Target: cyclic nucleotide-binding domain-containing protein from Bacteroidota.

Target sequence: MIGVAEKLAKGYDMVLSHEAVRELDSILIRKTYPKETVVLNLHEVCTDMYIVETGMVRQFYYKDGRDISEHFSCEGDVVFCIESLFLKEPTTLLMETIEPSVIYHLNYSQFQQLCDRYTDINRLYRRIVEQDLIVSQRKADSWRFESARERYERFCLEYPEAARRASVAHIATYLLMTPETLSRVRSGIL

Starting binder: GITNADIPREARRRHQERMARLDAAAEASGDDSEDGQERYENAAGRDYHTYLNDIFHALLVKMINN

Predicted complex (target, then binder):
Amino acid sequence: MIGVAEKLAKGYDMVLSHEAVRELDSILIRKTYPKETVVLNLHEVCTDMYIVETGMVRQFYYKDGRDISEHFSCEGDVVFCIESLFLKEPTTLLMETIEPSVIYHLNYSQFQQLCDRYTDINRLYRRIVEQDLIVSQRKADSWRFESARERYERFCLEYPEAARRASVAHIATYLLMTPETLSRVRSGIL
Amino acid sequence: GITNADIPREARRRHQERMARLDAAAEASGDDSEDGQERYENAAGRDYHTYLNDIFHALLVKMINN
């Protein structure tokens, strides 16, 4: 049975040394959450990266009293609120479970120390950040050039698990649609 | 030149300026329809991800120089 660090590296097409695996596993803290539990709240500074072992989380923000989904993450995904984490400032992006979840907390300061000591851990971190950049860029491009139907189709390709598992309400806020418009797009009317 | 520590804060400042301009344009238009609100939120979402891209890019540059 392979541990969390080894499984994570495999997801990014990497193999870590045995020492790197041991060190990374040693700083992970496993936590379990019920459905609909806030993991990172508005007033907090993000100090951790998160690895979803089971379940699903969403990241969201508030605009004029409405919450708006920004990202969905499920098994094998790494999650973090990059603005708060990098700037060391209170987050505007919250994180909550939308299913019962098992999440490993990876303290960012400790992780950076391992990146300084282990070239392979540093390369893994770079790949994690590169993938997040690609996803963010695709989302920005989608909004510029795509219809509501095309945004939905892209969402289903990029978040197949969220398409099956997340609520219509959360998906609609992610796509910047009303639930009614999303229903029409999903049924083929639009 | 701009240091690696300054790049994310510079990106945030530019984001705030663009959002202020977007908000002013929305107020000037007075378009409160669903279509007007969708256009505003689409533009705001695009700018947020442009800003996030700048932060991710700054982080990658820091990794290369480390």

All structures and binding outcomes here are computed, not measured.

## Design 1: F56R

The binder's F56 nestles among target F80, I82, D132, L133 and S136. What happens when F56R puts a charge there?

Result: Predicted affinity is essentially unchanged, and the parent stays. R56 loses target F80 but forms a salt bridge with D132 and a hydrogen bond to S136, which may offset the lost aromatic packing.

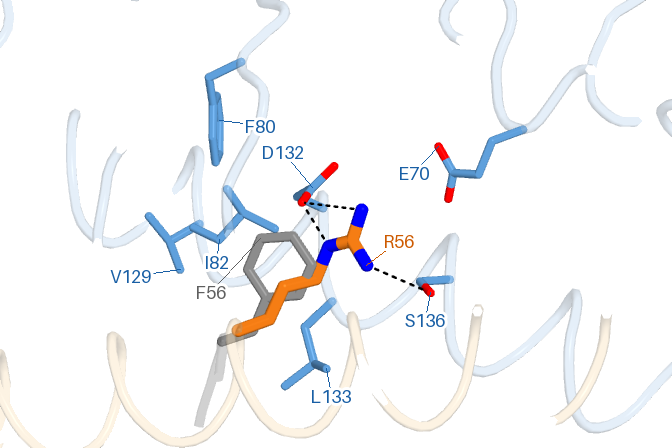
F56R (old side chain gray, new orange) among target F80, I82, D132 and S136 (blue). Each close-up shows one of several predicted models, with close polar atoms joined by dashes; the text follows the consensus of the predictions, so the two can differ.

## Design 2: L52H+L60K

The binder's L52 grazes target E70, I82 and S136, while L60 rests against V129 and E130. How does L52H+L60K fare?

Result: The pair is predicted to destabilize the complex and is dropped. The binder cannot be placed reliably, so its contacts are unknown. Losing hydrophobic character at either position could be responsible.

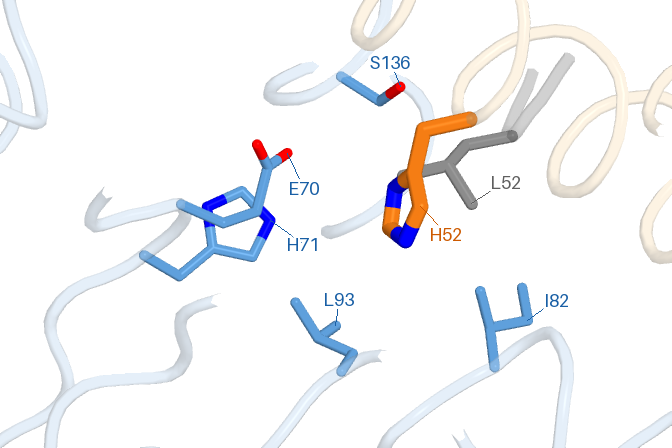
L52H near target E70, I82 and S136.

## Design 3: P8M+F56V

The binder's P8 touches target F86 and L87, and F56 occupies the site around F80, I82 and L133. What does P8M+F56V do?

Result: Predicted affinity holds level, so the parent remains. The binder shifts, with M8 touching only target L87 and V56 only I82. The ring at 56 seems dispensable here, though the shift or M8 may compensate.

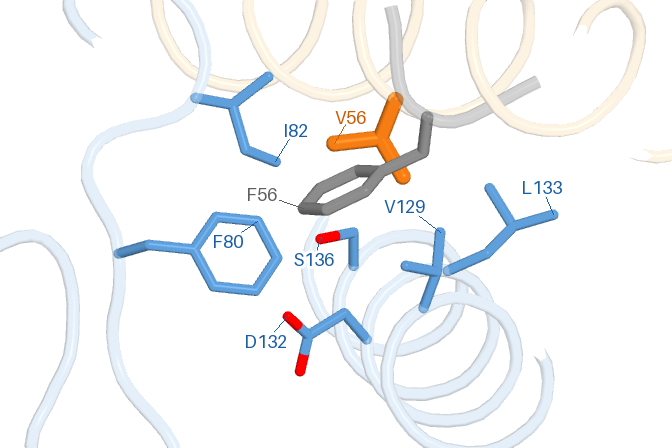
F56V beside target F80, I82 and L133.

## Design 4: N53H

The binder's N53 lies against target L133 and S136 and hydrogen-bonds to S136 and Q137. How does N53H compare?

Result: Predicted affinity increases greatly, and this becomes the parent. H53 contacts all three residues without those hydrogen bonds, suggesting that a ring fits this stretch of helix better. Elsewhere, binder N4 gains contacts with target F86 and Y108.

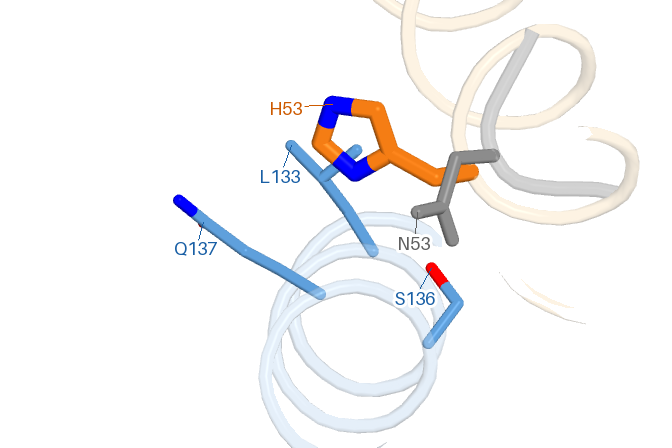
N53H against target L133, S136 and Q137.

## Design 5: A5P+L59Y

The binder's A5 brushes target F86 and L87, and L59 meets F86 and V129. What follows from A5P+L59Y?

Result: Predicted affinity decreases sharply, and neither mutation is kept. P5 makes no lasting contact, Y59 loses target V129, and binder N4 lets go of F86 and Y108. Proline may distort the first helix, or tyrosine may fit poorly in leucine's place.

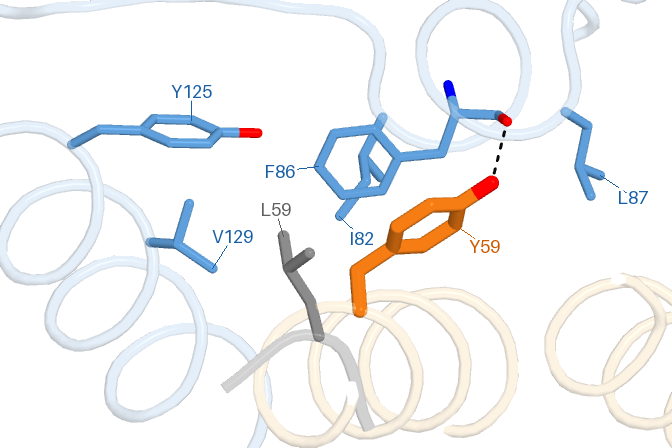
L59Y near target F86 and V129.

## Design 6: N4T

The binder's N4 touches target F86 and hydrogen-bonds to Y108. What is the effect of N4T?

Result: The mutation is predicted to destabilize the complex and is set aside. T4 keeps target F86 but loses the Y108 bond, probably because threonine lacks the amide's reach.

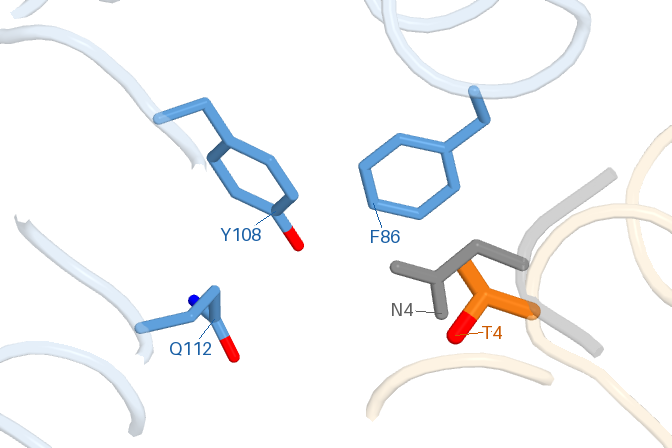
N4T beside target F86 and Y108.

## Design 7: Y48H+H57M

The binder's Y48 leans on target E70 and hydrogen-bonds to E83, while H57 just reaches L133. How does Y48H+H57M perform?

Result: A large decrease in predicted affinity leaves the parent in place. H48 touches target Y61 and E70, and M57 meets L133, but the E83 bond disappears, as do binder N4's contacts. These losses may outweigh the new packing, though neither mutation is tested alone.

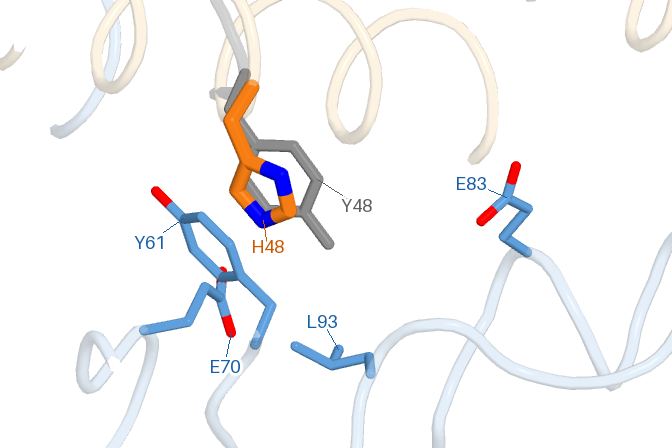
Y48H among target Y61, E70 and E83.

## Design 8: P8V+E41D

The binder's P8 contacts target F86 and L87. Binder E41 touches target L176 and pairs with R66, but sits near the like-charged D64. What does P8V+E41D change?

Result: The pair is predicted to stabilize the complex and is carried forward. V8 adds target E83 to its contacts, and binder R12 gains a salt bridge to E83. D41 withdraws from both D64 and R66. Better packing, less repulsion or both could explain the gain.

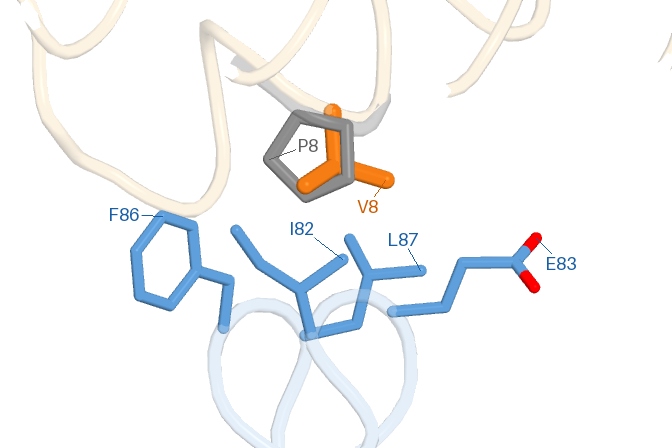
P8V beside target E83, F86 and L87.

## Design 9: N4I+F56Y

The binder's N4 contacts target F86 and Y108, and F56 meets F80, I82, D132 and L133. Where does N4I+F56Y rank?

Result: Predicted affinity decreases, so the parent stands. Y56 keeps the old contacts and adds target S136, while I4 cannot hydrogen-bond to Y108. Given N4T, position 4 is the likelier cause.

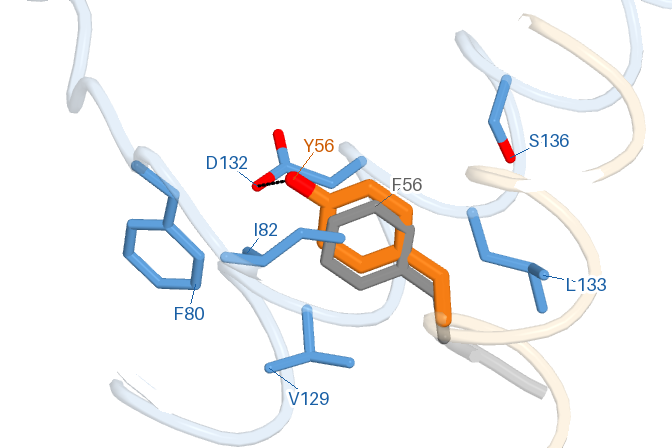
F56Y among target F80, I82, D132, L133 and S136.

## Design 10: D41H

The binder's D41 only skims target K63 and L176. What comes of D41H?

Result: Predicted affinity is about the same, and D41 stays. H41 touches target D64 and hydrogen-bonds to R66, so polar contacts here appear to add little, perhaps because they compete with water.

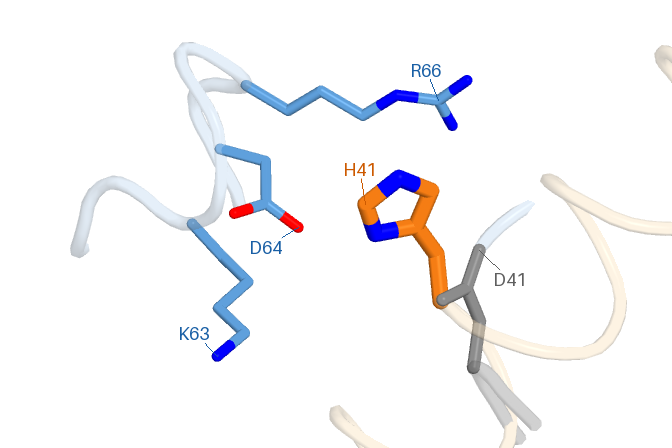
D41H near target K63, D64 and R66.

## Design 11: R9L+I64S

The binder's R9 lightly touches target L87, and I64 lies against R126. How does R9L+I64S compare with the parent?

Result: The pair is predicted to be neutral and is not kept. L9 settles against target L87, and S64 trades packing for a hydrogen bond to R126. Both positions may be tolerant, or their effects may cancel.

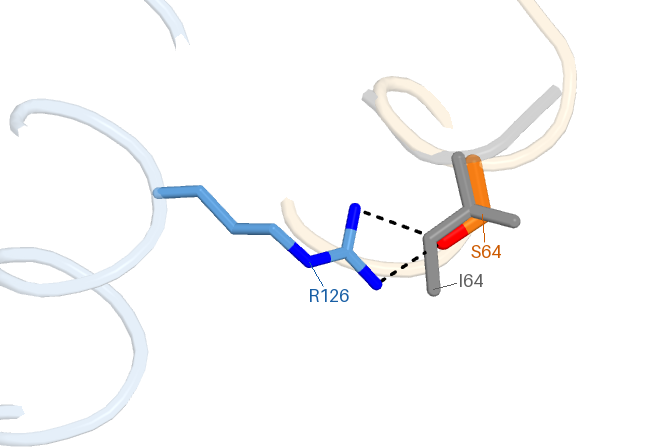
I64S beside target R126.

## Design 12: G45W+I55W

The binder's G45 hardly reaches target W143, and I55 contacts I82. What happens with G45W+I55W?

Result: Predicted affinity decreases, and both are discarded. W45 spreads across target I68, E70, W143, Y174 and L176, while W55 still meets only I82. These contacts do not explain the decline, though either bulky ring might cause strain.

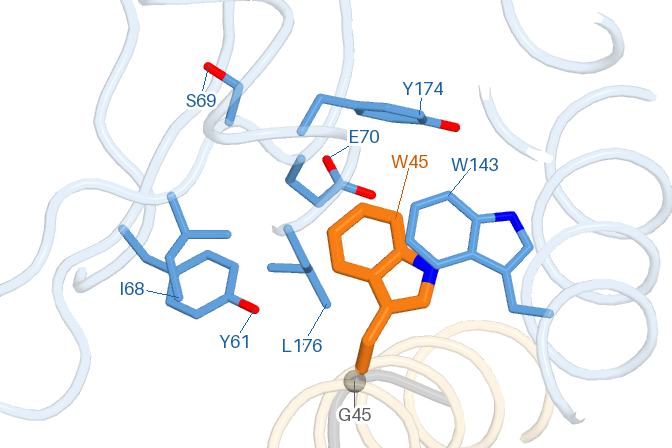
G45W among target I68, E70, W143, Y174 and L176.

## Design 13: V8F

The binder's V8 sits against target E83, F86 and L87. How does V8F fare?

Result: It is predicted to destabilize the complex strongly, so V8 remains. F8 reaches target I82 but loses F86, and binder Y51 and L59 lose their packing against E83 and V129, respectively. The rigid ring is probably too large and disturbs the second helix's fit.

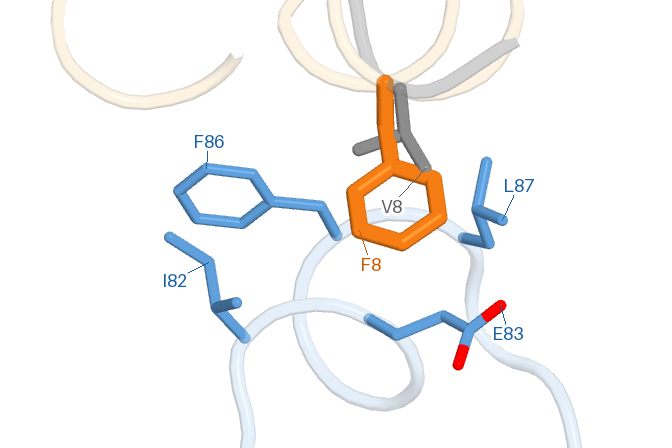
V8F near target I82, E83, F86 and L87.

## Design 14: N4V+F56M

The binder's N4 hydrogen-bonds to target Y108 beside F86, and F56 contacts F80, I82, D132 and L133. What does N4V+F56M do?

Result: Predicted affinity decreases, and the parent is retained. M56 exchanges target F80 for V129, and V4 touches only F86. As in the other position 4 variants, the missing Y108 bond is a plausible cause.

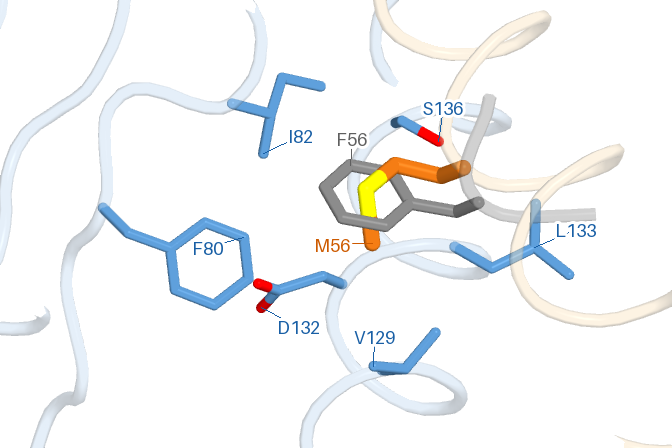
F56M among target F80, I82, V129, D132 and L133.

## Design 15: G45Q

Lacking a side chain, the binder's G45 makes only glancing contact with target W143. What is the effect of G45Q?

Result: Predicted affinity increases, and the mutation is kept. Q45 hydrogen-bonds to target Y61 and lies along W143 and L176, while binder E38 regains a salt bridge with R151. Glutamine likely suits this partly polar surface, and it also favors a helix more than glycine does.

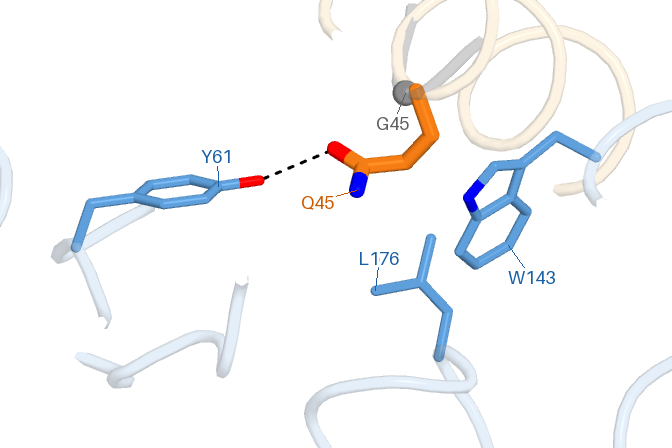
G45Q beside target Y61, W143 and L176.

## What the predictions favor

The best design carries P8V+E41D+G45Q+N53H, with a confidently modelled interface and far higher predicted affinity than the start.

Final binder: GITNADIVREARRRHQERMARLDAAAEASGDDSEDGQERYDNAAQRDYHTYLHDIFHALLVKMINN

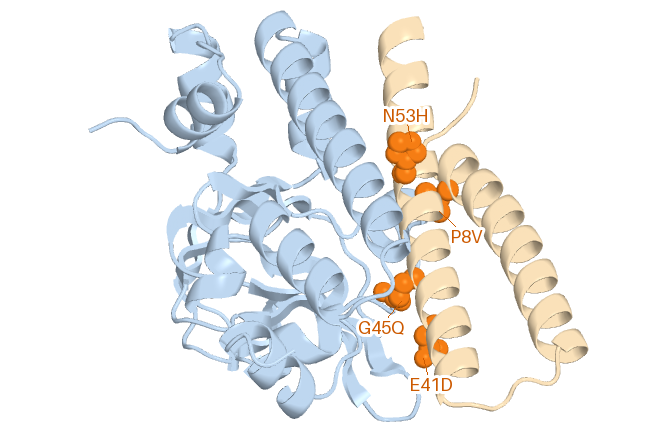
The final complex, with the target pale blue, the binder pale orange and the mutated side chains as orange spheres.

On the binder's first helix, the predictions favor asparagine at 4, bonding to target Y108, and a compact hydrophobic residue at 8, against F86 and L87. On the second, they favor histidine at 53, against target L133, S136 and Q137, and glutamine at 45, reaching Y61 and W143.

Binder Y48, L52, I55, L59 and L60 seem worth keeping, although each is changed only in a pair. Position 56 accepts arginine as well as phenylalanine, and 41 accepts histidine as well as aspartate.

The predictions disfavor losing the amide at 4 or placing phenylalanine at 8. Paired mutations also caution against proline at 5, tryptophans at 45 and 55, and polar replacements for the leucines at 52 and 60.